A nanobody against a Bacteroidota glyoxalase

The target was a glyoxalase from Bacteroidota, possibly a single domain of it.

Target sequence: MASKRHLKKNIQAITSDLVNYLYIKRSFLNELSDEKFYEALRKIVAINNEFLSRSNRPKGKNNSKTIKTYYKQLIADFNAQINEVLSIVDETVKDEKKK

Starting nanobody, numbered sequentially along the chain: QVQLVESGGGLVQAGGSLRLSCAASGNISNFNPMGWYRQTPGSQRELVATIILINNIFAGNTNYVDSVKGRFTISGDNAKNTVYLQMSSLKPEDTAVYYCNLVQVDSSSGEVYDYWGQGTQVTVSS

Co-folded model of the target and the binder:
């Protein structure tokens, strides 16, 4: 229970920090369009909701090894989806340079 | 639907203080970035401060525009779903209409909605 609560707090902290990054890029640095800001924000909200839900409902038949594997995969999937959001921010800059 | 109601604006002398409130009600989702913006006539709305409402708890992640750092503090009251902007050391440059914003993603459609209050006037006299 303590590690589950720690995981949920980390998920919320990371998604909140990512939203702060979006605000900085769009509003303070003018480096992110409104369209890309809202696209990234939609994904961050979806990530937060999905991974909080998954952290509450582990899949494993009362087997500590299977539950440990579940959370290891959950963390890997979370990090992969965070990286996809970050690439959206980079795509706006790259697209402008290519055209 | 989400409703935002701002209050707390008014006329204050330079160097004074005001506290703005933004009460959020309605079908609020589990993850809602919120912020205060301000606007003067002939200009676009400018972001002033941000805070995030997560599962009915205001997160400690806050940001401010440089011109208000050290003078303004954004905070929230979890029990009331209310965001505050504490404004201190007010300058005539802070005169504007202040707007509260809440961003919500509809989980069924994926659409992003911006909700805005009607605004509250802050006037700082020299």
């Amino acid at each position: 229970m303590a590690s589950k609560r720690h995981l949920k707090k980390n998920i919320q902290a990371i998604t909140s920090d990512l939203v702060n990054y979006l605000y900085i890029k769009r509003s303070f640095l003018n480096e992110l369009s409104d369209e890309k800001f809202y696209e990234a924000l939609r994904k961050i909200v979806a990530i937060n909701n999905e991974f909080l839900s998954r952290s509450n409902r582990p899949k494993g038949k009362n087997n500590s090894k299977t539950i440990k594997t579940y959370y290891k995969q959950l963390i890997a999937d979370f990090n992969a989806q965070i990286n996809e959001v970050l690439s959206i921010v980079d795509e706006t800059v790259k697209d402008e340079k290519k055209k | 639907q989400v409703q935002l109601v701002e209050s707390g604006g008014g006329l204050v002398q330079a160097g004074g203080s005001l506290r703005l409130s933004c009460a959020a009600s309605g079908n609020i989702s589990n993850f809602n970035p919120m912020g205060w913006y301000r606007q003067t006539p002939g200009s676009q709305r400018e972001l002033v401060a941000t805070i995030i409402l997560i599962n009915n708890i205001f997160a400690g992640n806050t940001n401010y525009v440089d011109s208000v750092k050290g003078r303004f503090t954004i905070s929230g009251d979890n029990a009331k779903n209310t965001v505050y902007l504490q404004m201190s050391s007010l300058k005539p440059e802070d005169t504007a209409v202040y707007y509260c914003n809440l961003v919500q993603v509809d989980s069924s459609s994926g659409e992003v909605y911006d909700y805005w209050g009607q605004g509250t006037q802050v006037t700082v006299s020299s």

All structures and changes in binding were predicted by computer, not measured in the laboratory.

The first step was Phe31Asn in the binder's CDR1, where the phenylalanine lay against target Thr15, Val19, Val45 and Asn48. With this replacement in place, predicted binding was far weaker than for the starting design, which remained the current lead. No reliable pose emerged, but a small amide was probably a poor cover for the target's two valines.

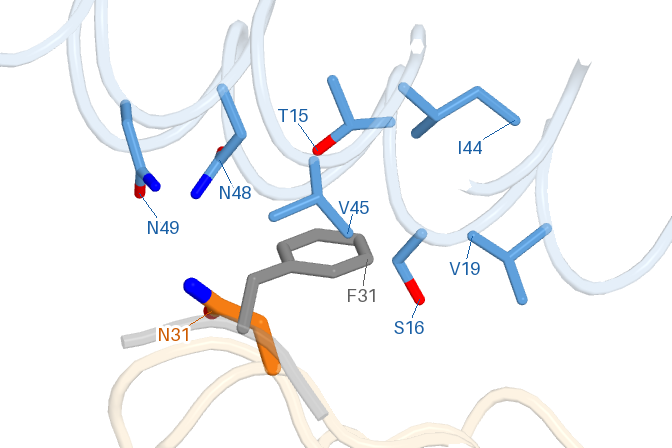
Phe31Asn, with the old side chain gray, the new one orange and target residues, including Thr15, Val19, Val45 and Asn48, blue. Throughout, dashed lines are the polar contacts of just the one model drawn; the description keeps to bonds found in a majority of the models.

Asp114Glu lengthened a CDR3 side chain that touched and hydrogen-bonded to target Tyr38. Against the current lead, the variant was predicted to be equivalent, and it was not kept. Glutamate preserved those contacts and reached target Arg26 to form a salt bridge, whose value may have been offset by the cost of shedding water.

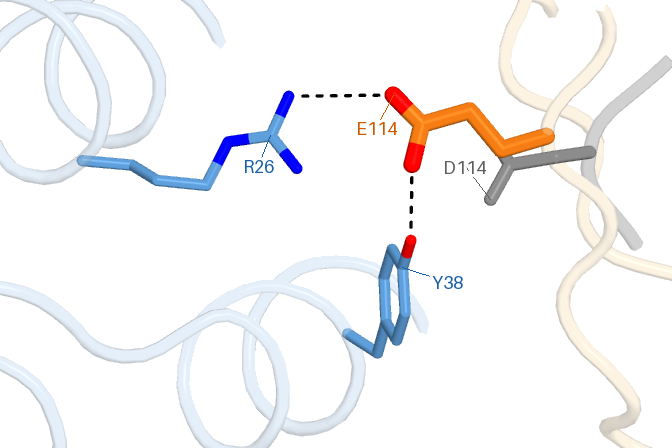
Asp114Glu beside target Arg26 and Tyr38.

Pro33Ile, Met34Ser, Val105Asp and Val112Tyr came together. Pro33 had met target Val19, Tyr23 and Leu41, and Met34 had grazed Tyr23, while Val105 had touched target Arg42 and Val45, and Val112 target Tyr38 and Arg42. Once they were introduced, the modelled interaction weakened, and the set was dropped. The binder could not be placed with confidence, and no single replacement could be blamed.

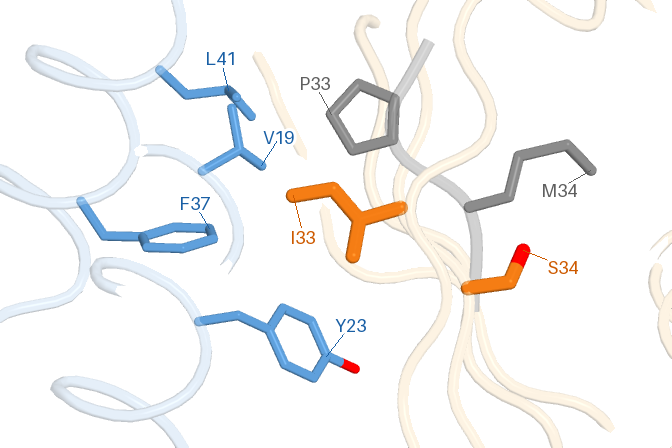
Pro33Ile and Met34Ser with target Val19, Tyr23, Phe37 and Leu41.

Thr50Leu changed a CDR2 residue that rested on target Tyr23. With leucine in place, predicted binding was stronger, and this variant became the current lead. Leu50 touched target Asn20 as well as Tyr23, and binder Asn63 reached target Ile24. A larger nonpolar side chain probably covered the aromatic ring better, outweighing lost contacts with target Leu41 and a lost hydrogen bond between binder Tyr37 and target Arg26.

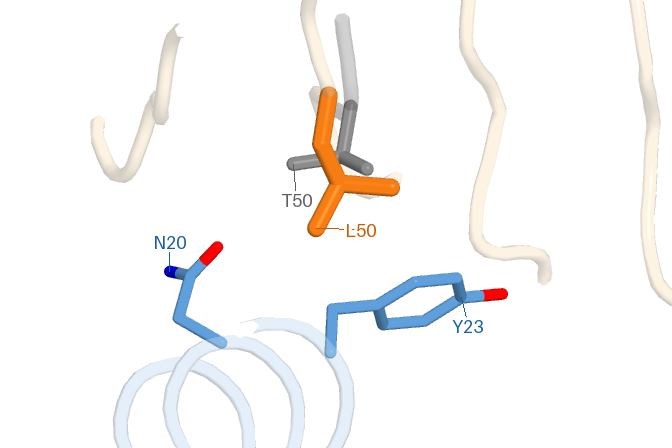
Thr50Leu beside target Asn20 and Tyr23.

The next step combined Phe31Trp, Leu50Ile, Ile54Val and Val103Ile. Phe31 had covered the patch around target Val19 and Val45, and Leu50 target Asn20 and Tyr23. Ile54 had only brushed target Gln12, Ser16 and Asn48, and Val103 target Tyr23 and Leu41. Relative to the current lead, computed binding was weaker, and none was retained. Ile50 kept the leucine's partners and Ile103 met target Phe37 and Leu41, while Trp31 traded target Thr15 and Asn48 for Leu41. Their individual effects could not be separated.

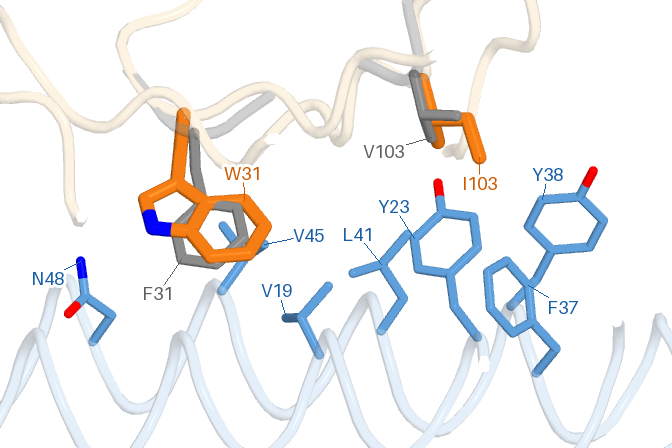
Phe31Trp and Val103Ile among target residues including Val19, Phe37, Leu41 and Val45.

Pro33Val replaced the CDR1 proline that sat against target Val19 and Tyr23. Once it was introduced, the predicted interaction weakened, so proline stayed. Valine touched only Tyr23, and binder Asn30 and Phe31 lost their respective contacts with target Asn49 and Asn48. In this setting, the proline ring may have helped hold the loop against the target.

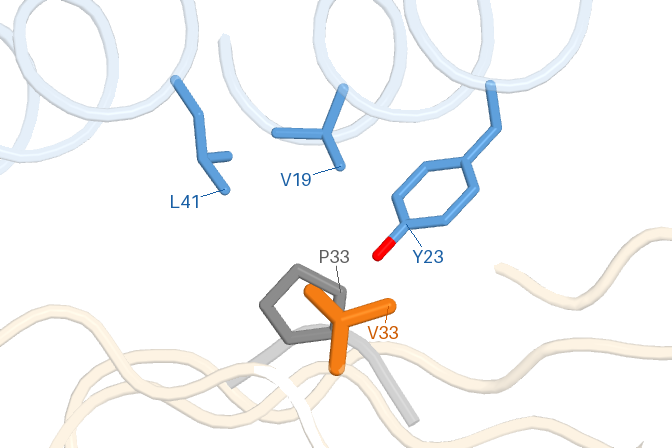
Pro33Val with target Val19, Tyr23 and Leu41.

Val112Glu put a charge at a CDR3 position that lay against target Tyr38 and Arg42. With it in place, binding was expected to be weaker than for the current lead, and it was set aside. Glutamate still touched Tyr38 and formed a salt bridge with Arg42. The ion pair apparently did not repay the loss of a compact nonpolar group.

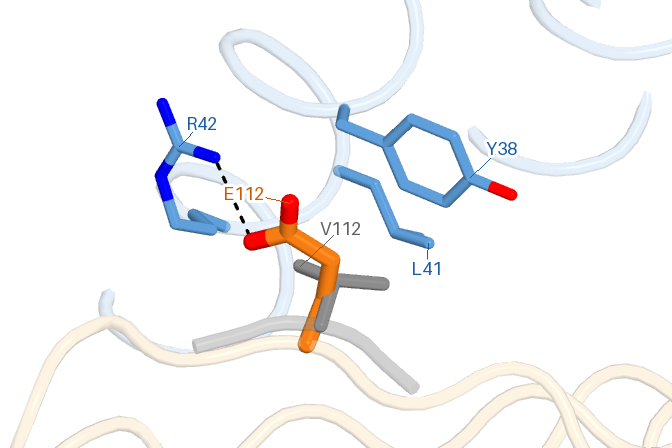
Val112Glu with target Tyr38, Leu41 and Arg42.

Leu50Thr, Ile52Leu, Ile54Val and Gly110Asp followed as a group. Leu50 had touched target Asn20 and Tyr23, and Ile52 target Ser16 and Val19, while Ile54 had skimmed the surface around target Gln12, and Gly110 had grazed target Arg42. Compared with the current lead, predicted binding was far weaker, and the group was discarded. Thr50 lost Asn20, Leu52 kept the same partners, and Asp110 leaned on Arg42. Undoing the earlier gain at position 50 probably contributed.

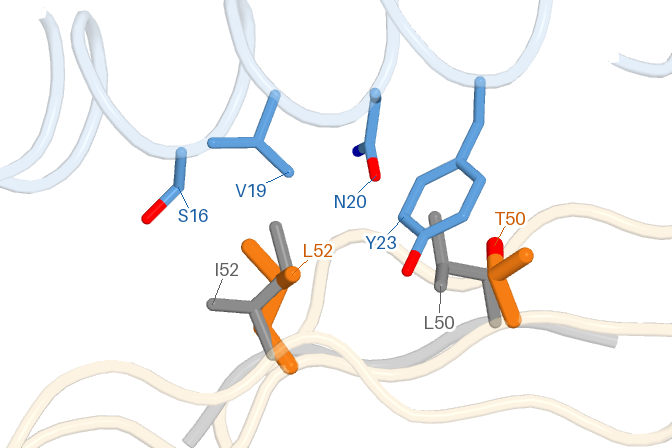
Ile52Leu and Leu50Thr with target Ser16, Val19, Asn20 and Tyr23.

Another step joined Pro33Phe, Ile52Tyr, Asn55Thr and Val103Ile. Pro33 had met target Val19 and Tyr23, and Ile52 target Ser16 and Val19. Asn55 had lightly touched target Gln12 and Leu52, and Val103 target Tyr23 and Leu41. On their introduction, the modelled interaction weakened, and the current lead stood. Phe33 reached target Val19, Leu41 and Val45, and Tyr52 hydrogen-bonded to the backbone of target Asn20. Binder Phe31 lost Val19, suggesting that the new rings competed with it for space.

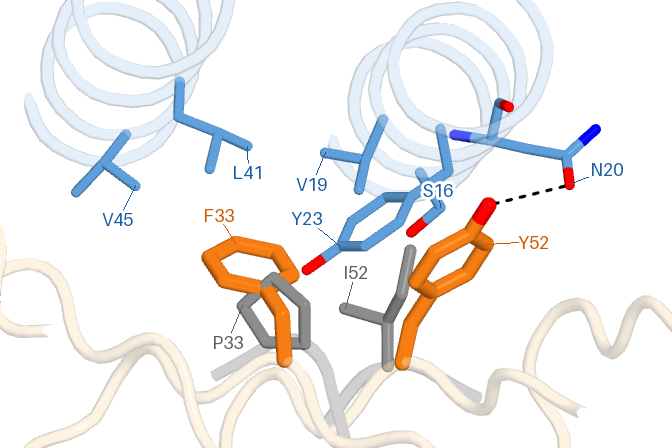
Ile52Tyr and Pro33Phe among target residues including Val19, Asn20, Leu41 and Val45.

Pro33Val, Met34Val, Leu53Asn and Asp114Glu were then made together. Pro33 had touched target Val19 and Tyr23, Asp114 had hydrogen-bonded to target Tyr38, and Met34 and Leu53 had no lasting partner on the target. With all four in place, predicted binding was stronger, and the variant became the current lead. Val33 touched Tyr23, Glu114 added the salt bridge to target Arg26, and binder Tyr37 gained a hydrogen bond to target Ser27. Val34 and Asn53 stayed off the interface. Since Pro33Val alone had been unfavorable and Asp114Glu neutral in the starting design, the gain may have arisen from the combination or from indirect effects on loop shape.

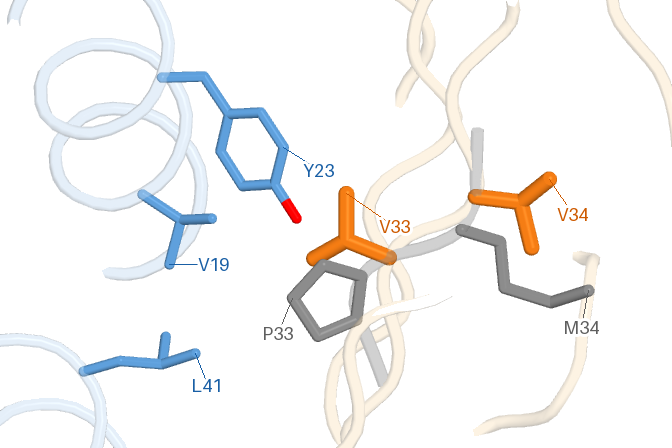
Pro33Val and Met34Val with target Val19, Tyr23 and Leu41.

Asn55Gln extended a CDR2 residue in glancing contact with target Gln12, Asn48, Asn49 and Leu52. Against the current lead, computed binding was equivalent, and asparagine was retained. Glutamine hydrogen-bonded to Gln12 and lay against Leu52, but such contacts at the rim probably offered little advantage over those with water.

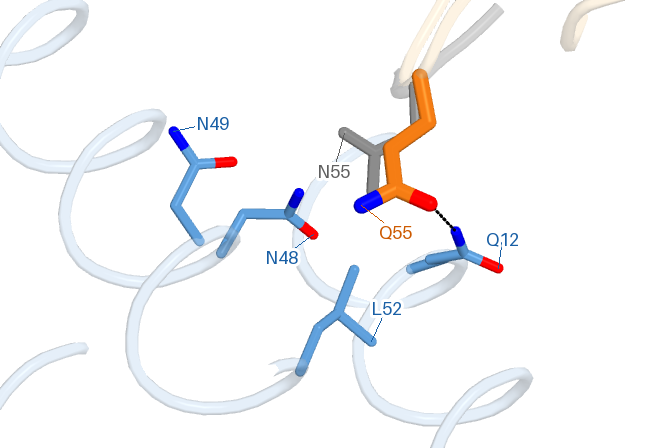
Asn55Gln with target Gln12, Asn48, Asn49 and Leu52.

Val33Ala shortened the CDR1 side chain resting on target Tyr23. Once it was introduced, the predicted interaction weakened greatly, and valine stayed. Alanine still touched Tyr23, but binder Phe31 lost target Val45, which binder Asn32 now met. The smaller residue may have let the loop shift and disturbed the phenylalanine.

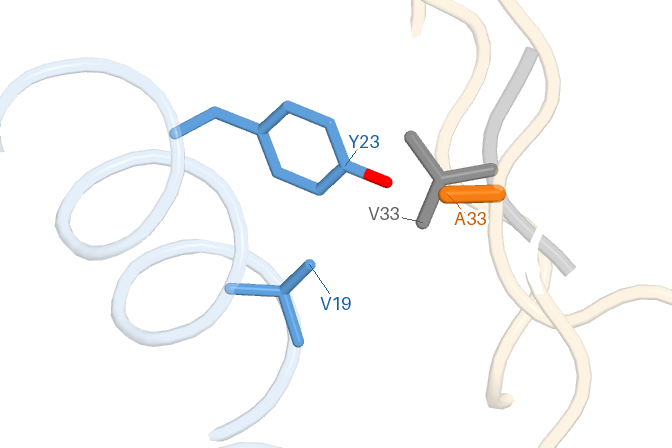
Val33Ala beside target Val19 and Tyr23.

Asn101Leu altered a CDR3 residue that scarcely reached target Tyr23. With leucine there, modelled binding was far weaker than for the current lead, and the replacement was dropped. Leu101 lay against Tyr23, but the binder adopted a different pose, suggesting that the previous arrangement could not accommodate it.

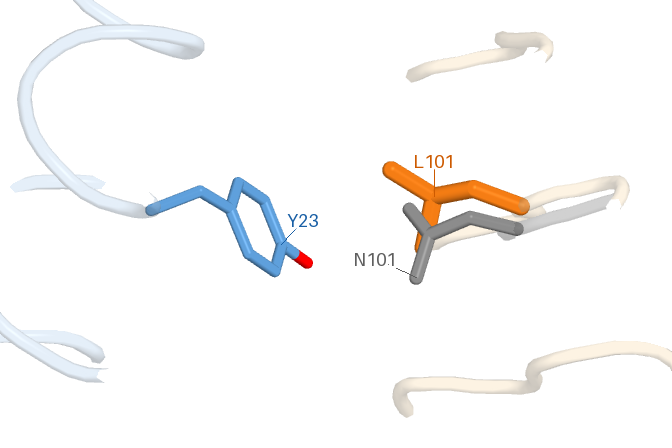
Asn101Leu beside target Tyr23, with the old binder superimposed on the new pose.

Val103Trp enlarged a CDR3 residue in marginal contact with target Tyr23, Phe37 and Leu41. Beside the current lead, the variant was predicted to bind far more weakly, and it was not kept. There was no dependable pose to explain this, although the indole may have been too large for the space.

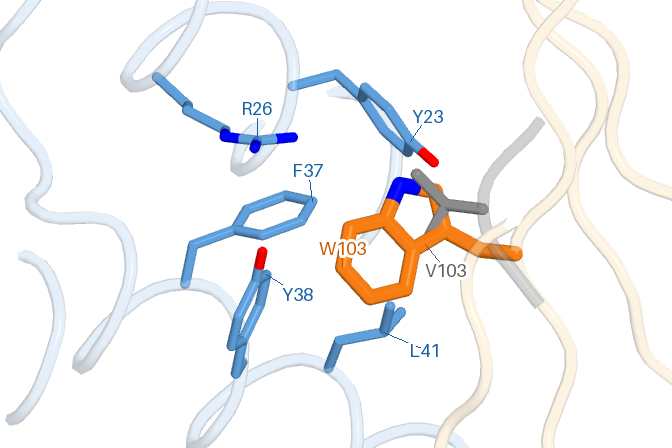
Val103Trp with target Tyr23, Arg26, Phe37, Tyr38 and Leu41.

Val105Ala trimmed a CDR3 side chain that touched target Leu41 and Val45. After this replacement, the computed interaction persisted at about the same strength, and the current lead was unchanged. Alanine kept only Val45, but new contacts elsewhere, including binder Phe31 with target Ile44 and binder Val65 with target Phe28, may have compensated.

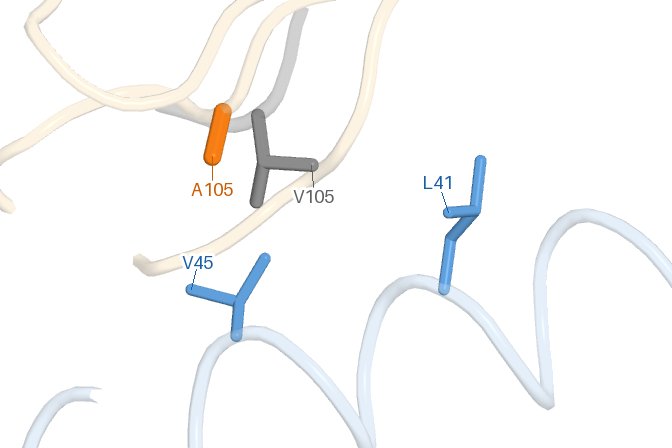
Val105Ala beside target Leu41 and Val45.

Val33Phe, Asn55Thr, Val105Thr and Gly110Met formed one step. Val33 had rested on target Tyr23 and Val105 on target Leu41 and Val45, while Asn55 had brushed the rim near target Gln12, and Gly110 target Arg42. With these in place, predicted binding was far weaker, and all were discarded. Phe33 added target Val19 and Leu41, and Met110 lay along target Arg42 and Ala46, whereas Thr105 only grazed Val45. The contacts did not clearly account for so large a loss.

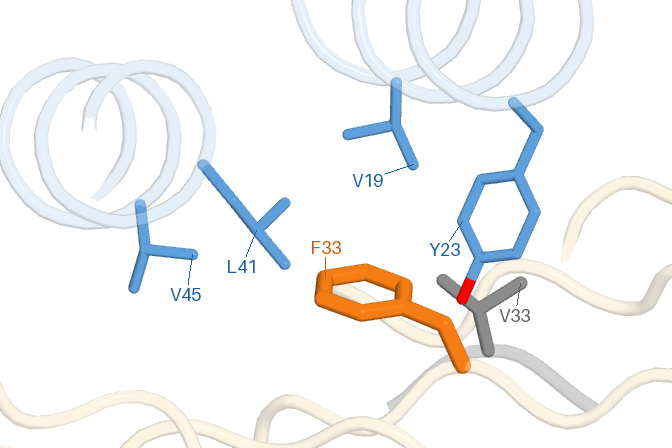
Val33Phe with target Val19, Tyr23, Leu41 and Val45.

Gly110Ala added a methyl group where CDR3 just reached target Arg42. Against the current lead, expected binding was equivalent, and glycine stayed. Alanine made the same faint contact, probably sitting too far out to matter.

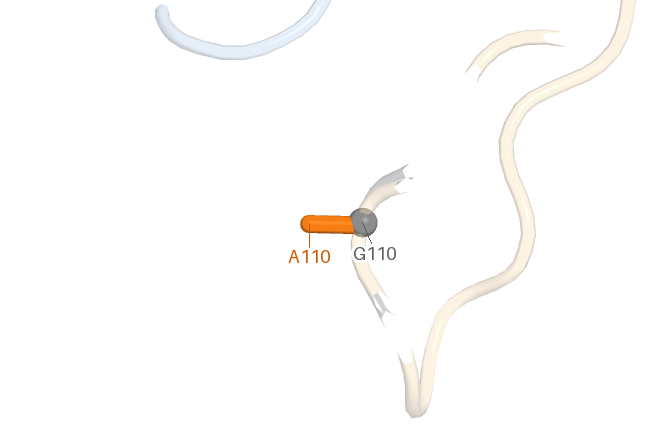
Gly110Ala, with no target residue near enough to be drawn.

Leu50Asp placed a carboxylate at the CDR2 position lying on target Tyr23. Once it was introduced, the predicted interaction weakened sharply, and leucine was retained. No trustworthy pose was obtained. Burying a charge against the ring was probably costly, consistent with the earlier preference for leucine over threonine.

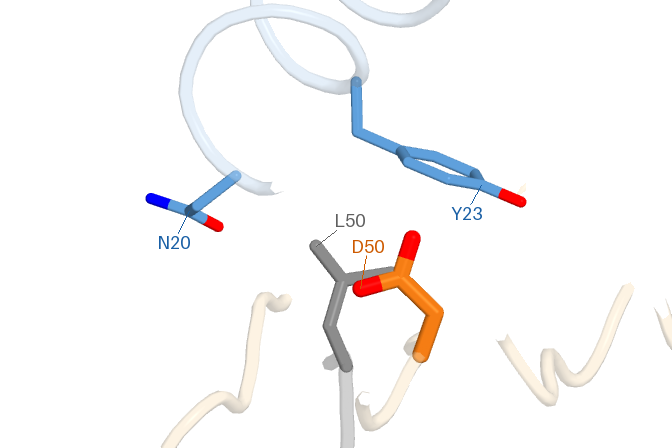
Leu50Asp beside target Asn20 and Tyr23.

The best design overall carried Pro33Val, Met34Val, Thr50Leu, Leu53Asn and Asp114Glu. It was predicted to bind far better than the starting nanobody, and its interface was modelled with moderate confidence.

Final sequence: QVQLVESGGGLVQAGGSLRLSCAASGNISNFNVVGWYRQTPGSQRELVALIININNIFAGNTNYVDSVKGRFTISGDNAKNTVYLQMSSLKPEDTAVYYCNLVQVDSSSGEVYEYWGQGTQVTVSS

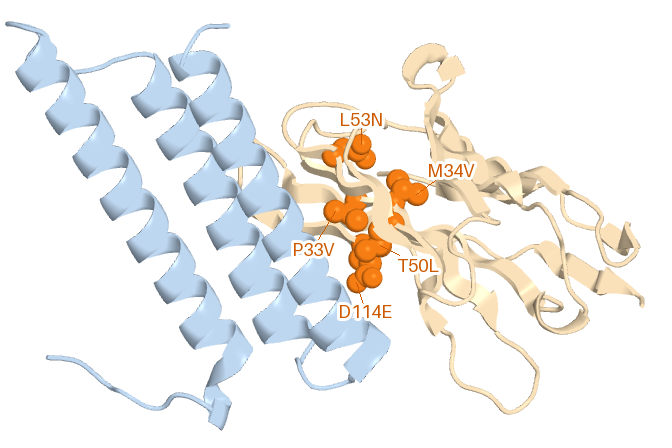
The whole final complex, with the target pale blue, the binder pale orange and side chains that differ from the start as orange spheres.

The predictions favored a binder that covered the target's helices with nonpolar side chains of fitting size. The clearest cases were Leu50 on target Tyr23, Phe31 on target Val45, and Val112 against target Tyr38, Leu41 and Arg42. Ile52 spanned target Ser16, Val19 and Asn20, though it was never varied alone, and position 105 accepted valine or alanine. Position 33 depended on its setting: proline outperformed valine in a direct exchange, yet valine belonged to the best design and there far outperformed alanine. Polar contacts completed the interface, with Glu114 bonding to target Arg26 and Tyr38, and binder framework residues Tyr37 and Asn61 to target Ser27 and Ser16, respectively.

The predictions disfavored acidic side chains at binder positions 50 and 112, a small polar residue at 31, leucine at 101 and tryptophan at 103. A new salt bridge or a hydrogen bond at the rim was not enough by itself to improve predicted binding.